Side-chain substitutions in a minibinder against PqqD

A loop histidine, approached by several binder side chains at once, marked the site on the pyrroloquinoline quinone biosynthesis peptide chaperone PqqD. The effects reported here come from computed structures and are plausible but untested predictions.

Target sequence: MHAPRVRTVITPESRPRLGAHVRLQYDDLRGRWAVLAPEKVLWPDDISTDILKRCDGTASLYEIIAALIRDYNAPEDEIGPDVMAFLQQWSDQLLVRCEVEA

Starting minibinder: GGLEVPVYMSPERRRRVMNDPVKRRKFERLIEIQKRVQREGRLSEEVEKEIEELLREIFGPDVVPIVMLDDGLVFVHVYRPGSISAVQIIVERQ

Predicted starting complex, target first:
């Protein structure tokens, strides 16, 4: 499908971070992490939250996936595609962006 | 550069706020407080409560306000429980 704007494609080399006006914030009242974004609020699950916490603009997806495999003791062929799909979906919504080298 | 004030609010909510003179004045006051917080570089409990009260007066008593100063940005975010829809107002240096 050809779109009018260029889609950012997430790759293993991508170094994702939250969008400039997006914040991950712990909600003490609800005991949950919230994503505060333009015009919306989101409530990611535990694994999604861990992925987002690692999106600091310096870690590549290779490094993020490796850390999650270690932390959750899970096979790469299960975690890798899920992380890639999650970050692609969030990038498509402009909730995640990739650092551009200056 | 000066200060930028991105306002993320649905067109319907924007109309309701801007067409009500009382709410519009409170909204302008809110932005002035956020600009003061940005300039001072600190967010006191008293100012946080003032912002929260303005948000409830503008958007309703049942909203959940979130106010933070982070990385030089003054975030105001407000939503109603059970909704994914929210309003976000940011003051940032250009």
């Amino acid at each position: 499908m050809h779109a009018p704007r260029v889609r950012t494609v997430i790759t293993p080399e991508s170094r994702p971070r939250l969008g400039a006006h997006v914040r991950l914030q712990y909600d003490d009242l609800r005991g949950r992490w919230a994503v505060l974004a333009p015009e919306k609020v989101l409530w990611p699950d535990d694994i999604s939250t861990d992925i987002l916490k690692r999106c600091d603009g310096t870690a590549s997806l290779y490094e993020i996936i490796a850390a999650l495999i270690r932390d959750y003791n899970a096979p790469e062929d299960e975690i890798g595609p899920d992380v890639m799909a999650f970050l692609q979906q969030w990038s498509d919504q402009l909730l995640v962006r990739c650092e551009v080298e200056a | 550069g000066g200060l930028e004030v991105p306002v993320y609010m649905s067109p319907e909510r924007r109309r309701r706020v801007m067409n009500d003179p009382v709410k519009r004045r409170k909204f302008e006051r809110l932005i002035e407080i956020q600009k003061r917080v940005q300039r001072e570089g600190r967010l006191s409990e008293e100012v946080e409560k003032e912002i929260e009260e303005l948000l409830r007066e503008i958007f309703g008593p049942d909203v959940v306000p979130i106010v933070m100063l982070d990385d030089g940005l003054v975030f105001v975010h407000v939503y109603r429980p059970g909704s994914i829809s929210a309003v976000q107002i940011i003051v940032e240096r250009q």

That histidine, target H21, met binder P6, Y8, Q88, I90 and E92. Elsewhere the binder's strands faced target R23, Q25 and the stretch from L36 to W43. Each trial was compared with the reference, the best design up to that point. All substitutions were in the binder.

Trial 1 combined H77Y and Q88L. H77 had packed against target L36 and V41 and hydrogen-bonded to the A37 and K40 backbone, while Q88 had bonded to the target H21 backbone and touched P38. The variant was predicted to bind far less tightly than the reference. No reliable bound arrangement emerged. Leucine cannot replace glutamine's side-chain hydrogen bond, which may have contributed.

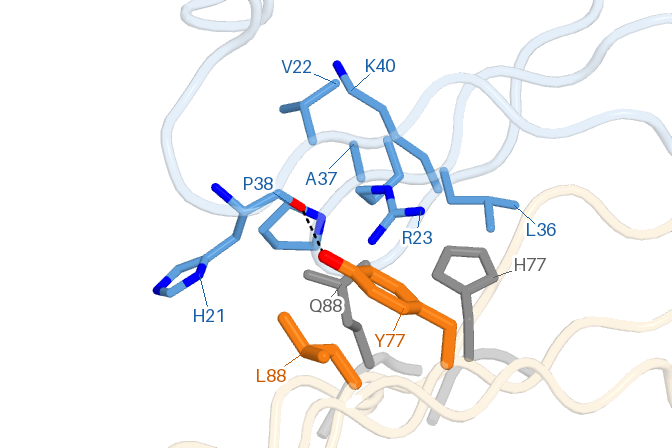
H77Y and Q88L near target H21, L36, A37, P38 and K40, with old side chains gray, new ones orange and target residues blue. Throughout, dashed lines are the polar contacts of just the one model drawn; a bond that most other predictions lack is treated as absent in the text.

Trial 2 paired Y79L with I84A. Y79 had rested against target V41 and W43, and loop residue I84 had formed a backbone-to-backbone hydrogen bond with V41. In the model, the pair strongly disfavored binding. The binder's placement became uncertain, possibly because both smaller side chains left space unfilled.

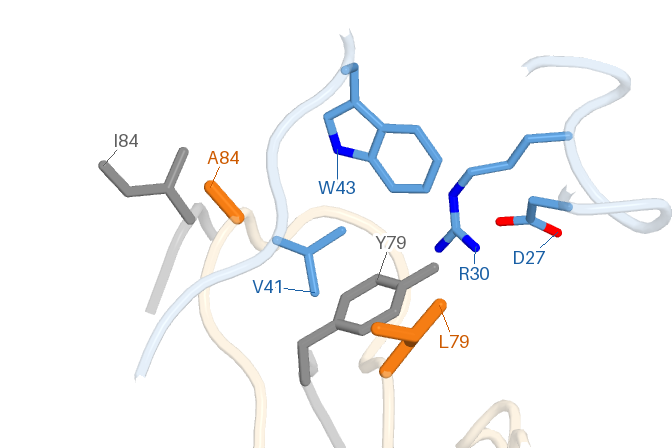
Y79L and I84A with target D27, R30, V41 and W43.

Trial 3 introduced L73K and S83D. L73 had only grazed target A20, H21 and R23, and S83 had grazed V41. The predicted interface became much weaker. No dependable complex was obtained. Such light contacts did not explain the loss, although lysine might have been repelled by target R23.

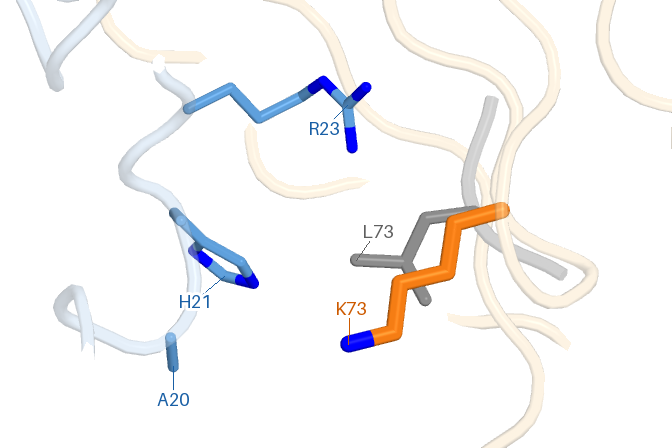
L73K with target A20, H21 and R23.

Trial 4 tested P6F and I84V, at the first-strand contact with target H21 and the backbone link to V41, respectively. Of variant and reference, the variant was predicted to bind tighter, and it became the new reference. Both contacts persisted. Phenylalanine may have offered the histidine ring a broader surface, but its effect was not separated from that of valine.

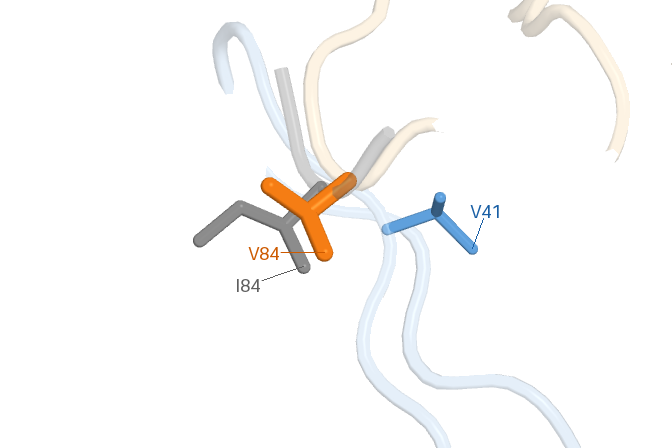
I84V beside target V41.

Trial 5 combined Q38Y, V47T and V84N. Binder Q38 and V47 lay in helices without sustained target contact, while V84 held the backbone bond to target V41. This variant was predicted to bind more tightly, and all three substitutions were carried into the reference. The helical positions stayed out of steady contact and N84 kept the bond, so the contacts left the gain unexplained.

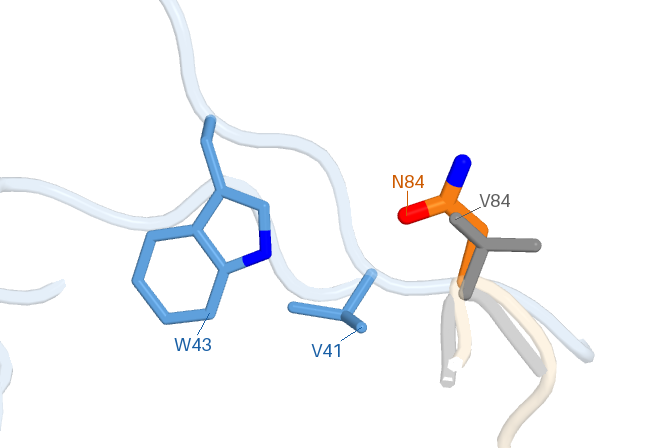
V84N with target V41 and W43.

Trial 6 introduced Y8K, V64L and S85A. Y8 had hydrogen-bonded to target H21 and packed against H21 and P38. V64 had brushed target L29, and S85 had brushed E39 and K40. Applied to the reference, the set was computed to disfavor binding. K8 retained P38 but lost H21, while L64 and A85 remained marginal. Losing tyrosine's hold on the histidine was the likeliest cause.

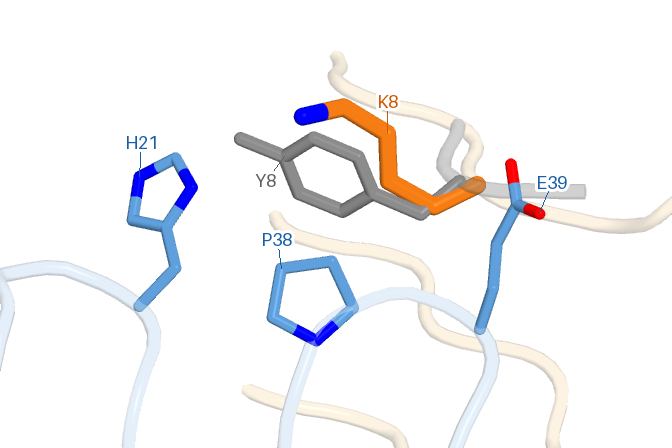
Y8K with target H21, P38 and E39.

Trial 7 paired Y8F, at the same contact with target H21 and P38, with F75W. In the reference, F75 lay against target R23 and L36. The modelled interface weakened greatly. F8 kept its packing but lost the hydrogen bond, as did binder E92 at H21. W75 additionally reached H21, and binder D70 packed against R23. The missing hydroxyl or crowding by the larger indole could have disturbed bonding around the histidine.

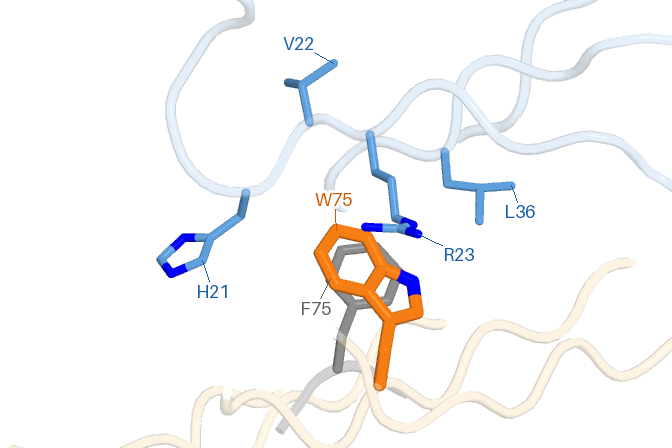
F75W with target H21, R23 and L36.

Trial 8 tested M68Y and P81G. M68 had packed against target Q25, and loop residue P81 had skimmed R30. Against the reference, the variant was predicted to bind far more weakly. Y68 left Q25 to pack against and hydrogen-bond with target R23, where binder D70 also gained packing, and G81 still skimmed R30. Tyrosine may have crowded the arginine, or glycine may have loosened the loop.

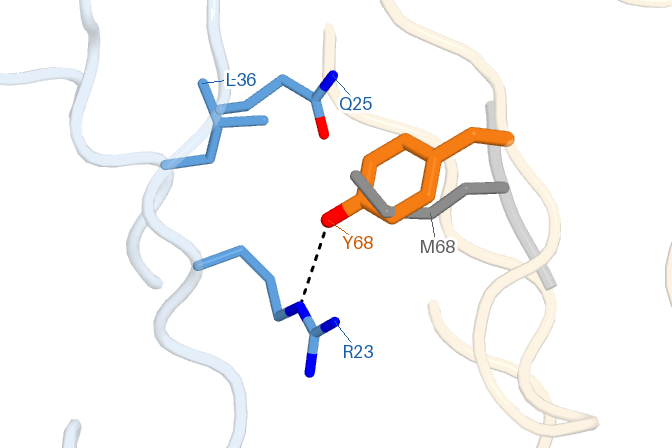
M68Y with target R23, Q25 and L36.

Trial 9 revisited H77Y and Q88L, which had faced target L36 to V41 and the H21 backbone, and added P81D at the fringe near target R30. The variant was predicted to bind much less tightly. D81 formed a salt bridge with R30, and Y77 kept the backbone bonds but traded packing on V41 for A37. L88 touched only P38, and binder M68 lost target Q25. The peripheral charge pair apparently could not offset these losses.

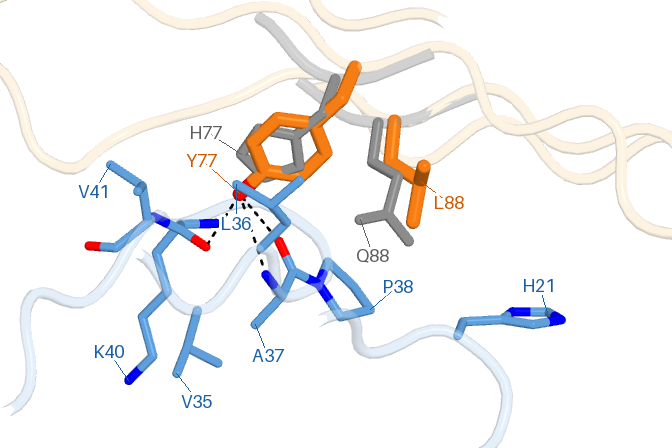
H77Y and Q88L with target H21, L36, A37, P38, K40 and V41.

Trial 10 combined Y79K, A86R and Q88I. In the reference, Y79 hydrogen-bonded to target D27 besides packing on V41 and W43. A86 paired with the target E39 backbone and touched K40, and Q88 bonded to the H21 backbone. The combination was computed to disfavor binding strongly. It yielded no trustworthy arrangement. Two side-chain hydrogen-bonding groups had been replaced, and arginine may have been poorly accommodated beside target K40.

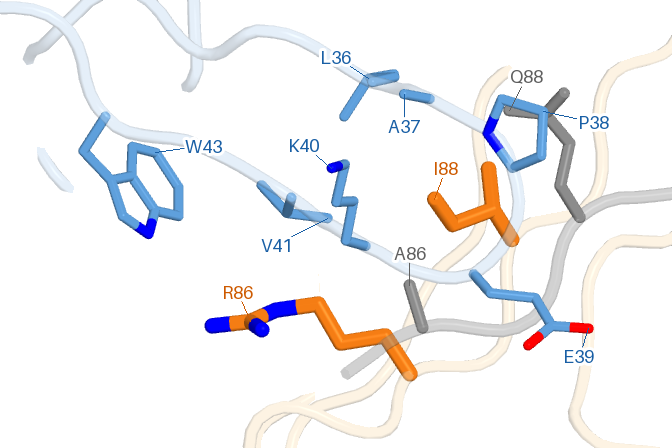
Q88I and A86R with target P38, E39, K40 and V41.

Trial 11 introduced S10T, N84W and I90V. S10 had grazed target E39, N84 had bonded to the V41 backbone, and I90 had packed against H21. The predicted interface became weaker. These contacts all survived, and binder F75 gained packing on H21, so they offered no clear explanation.

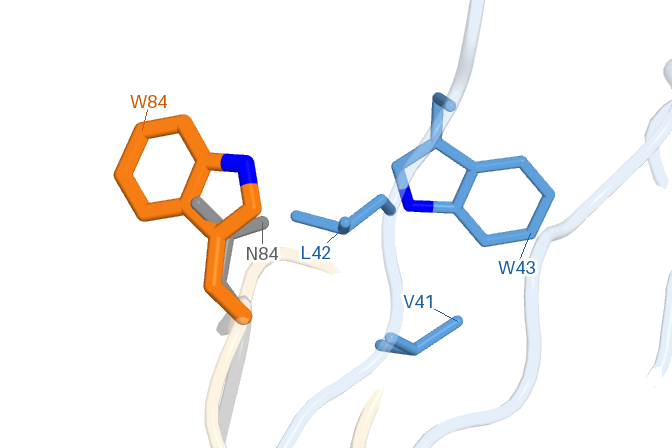
N84W with target V41, L42 and W43.

Trial 12 tested F6Y, D70T and Y79N. F6 had touched target H21, D70 had formed a salt bridge with R23, and Y79 had engaged D27, V41 and W43. Relative to the reference, weaker binding was predicted. Y6 kept its contact, but T70 only brushed R23 and N79 retained only V41. Losing the charge pair, the tyrosine's reach, or both probably accounted for the decline.

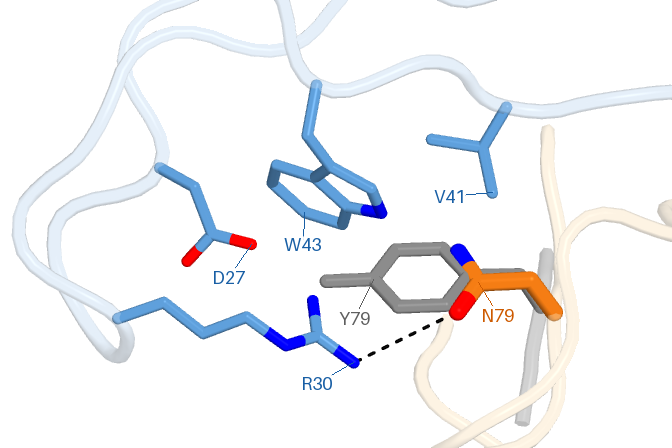
Y79N with target D27, V41 and W43.

Trial 13 paired L69F with H77F. L69 had made no lasting target contact, whereas H77 had packed on target L36 and V41 and bonded to the A37 and K40 backbone. The variant was predicted to bind about as tightly as the reference, which was retained. F77 preserved the packing without the hydrogen bonds, F69 made no steady contact, and binder M68 lost target Q25. Ring packing may therefore have mattered more than polarity at position 77, unless L69F compensated.

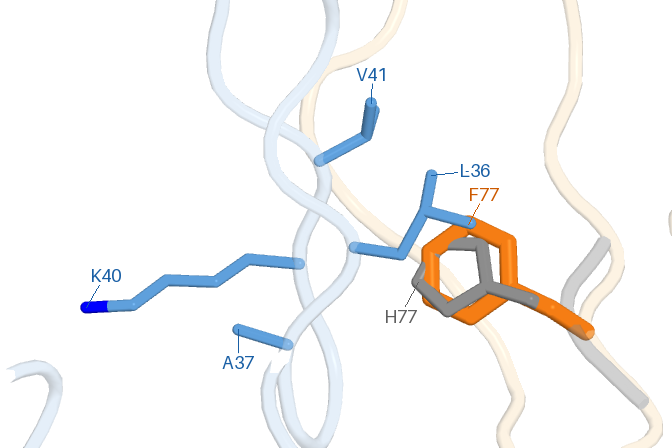
H77F with target L36, A37, K40 and V41.

Trial 14 combined M9F, Q88K and E92S. M9 had skimmed target E39, while Q88 and E92 had both hydrogen-bonded to H21. In the model, the set strongly disfavored binding. The binder could not be placed with confidence, plausibly because two polar partners of the histidine changed together.

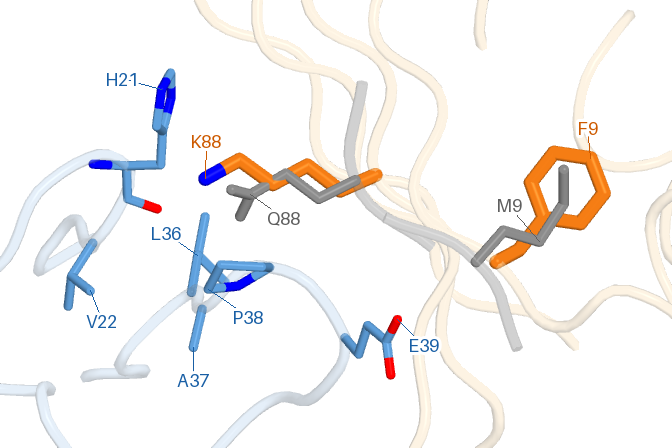
Q88K and M9F with target H21, P38 and E39.

Trial 15 introduced F75Y, against target R23 and L36, and Q88M, at the contact with the H21 backbone and P38. The computed interface became far weaker. Y75 kept its packing, and binder D70 gained packing on R23. M88 touched H21, A37 and P38 but made no hydrogen bond. Extra packing seemingly did not replace the amide, although the added hydroxyl at position 75 could also have been costly.

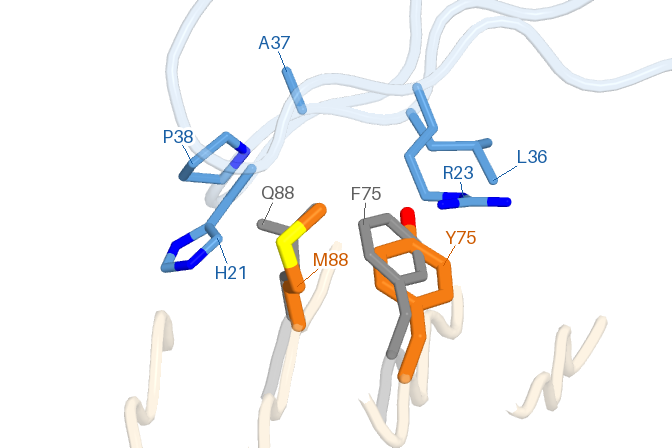
Q88M and F75Y with target H21, R23, L36 and P38.

Trial 16 paired Y8P with Q88E. Both original residues had hydrogen-bonded to target H21 and touched P38. Compared with the reference, the variant was predicted to bind much more weakly. No credible complex emerged. Proline may have distorted the strand, and glutamate, despite matching glutamine's shape, lacks its hydrogen-bond donor.

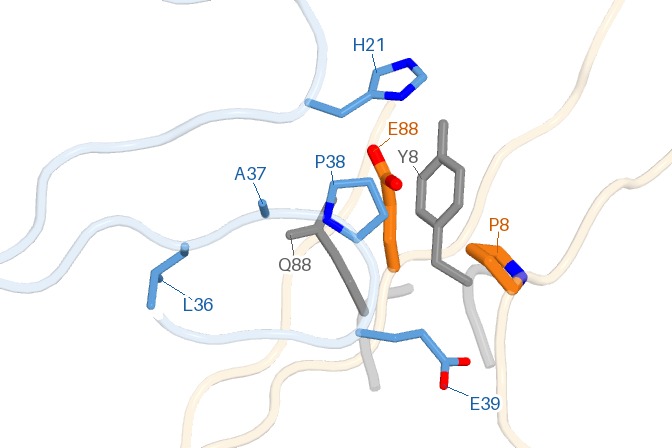
Q88E and Y8P with target H21, P38 and E39.

Trial 17 tested I66Q and E92I. I66 had packed against target L36, and E92 had hydrogen-bonded to H21. The variant was predicted to bind less tightly. Q66 still touched L36, but I92 made no sustained contact. The lost bond, or a polar amide against leucine, could have been responsible.

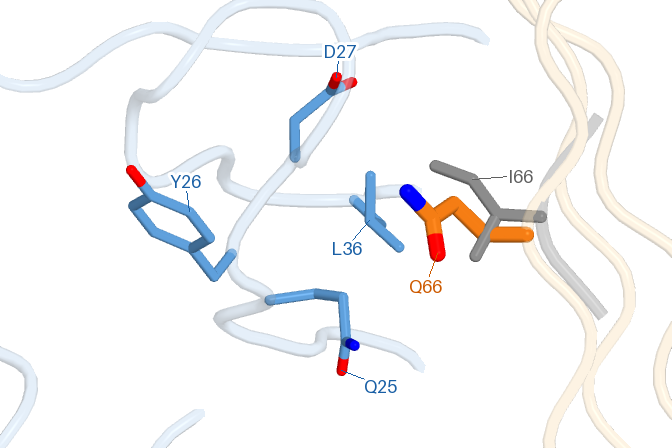
I66Q with target Q25, D27 and L36.

The best design was that of trial 5, which carried P6F, Q38Y, V47T and I84N and was predicted to bind far more tightly than the starting design.

Final minibinder: GGLEVFVYMSPERRRRVMNDPVKRRKFERLIEIQKRVYREGRLSEETEKEIEELLREIFGPDVVPIVMLDDGLVFVHVYRPGSNSAVQIIVERQ

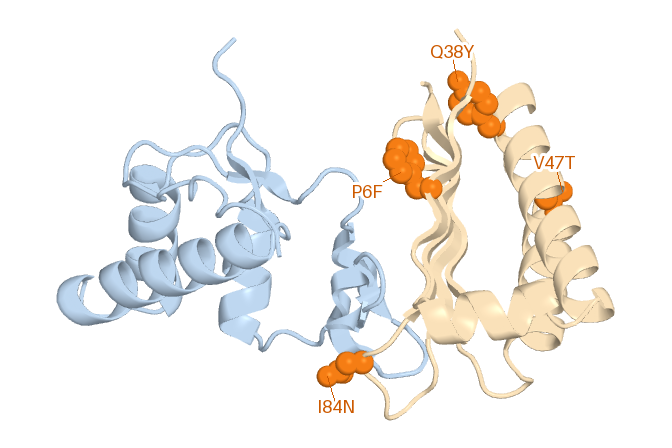
The final complex, with the target pale blue, the binder pale orange and side chains differing from the start as orange spheres.

Because substitutions were tested in groups, preferences at single positions remained inferences. Around target H21, the predictions favored hydrogen bonds from binder Y8, Q88 and E92, with nonpolar packing from F6 and I90. Every trial that replaced Q88 brought a large predicted loss. Near target R23 and Q25, they favored acidic D70, flexible M68 and F75 without added bulk. Target L36 and V41 appeared to suit hydrophobic I66 and a histidine or phenylalanine ring at binder position 77, while Y79 spanned target D27, V41 and W43. Binder N84 and small A86 supplied backbone pairing. The predictions argued against removing the polar partners of H21, replacing Y79, placing tyrosine at 68 or 77, or giving up central contacts for a peripheral salt bridge.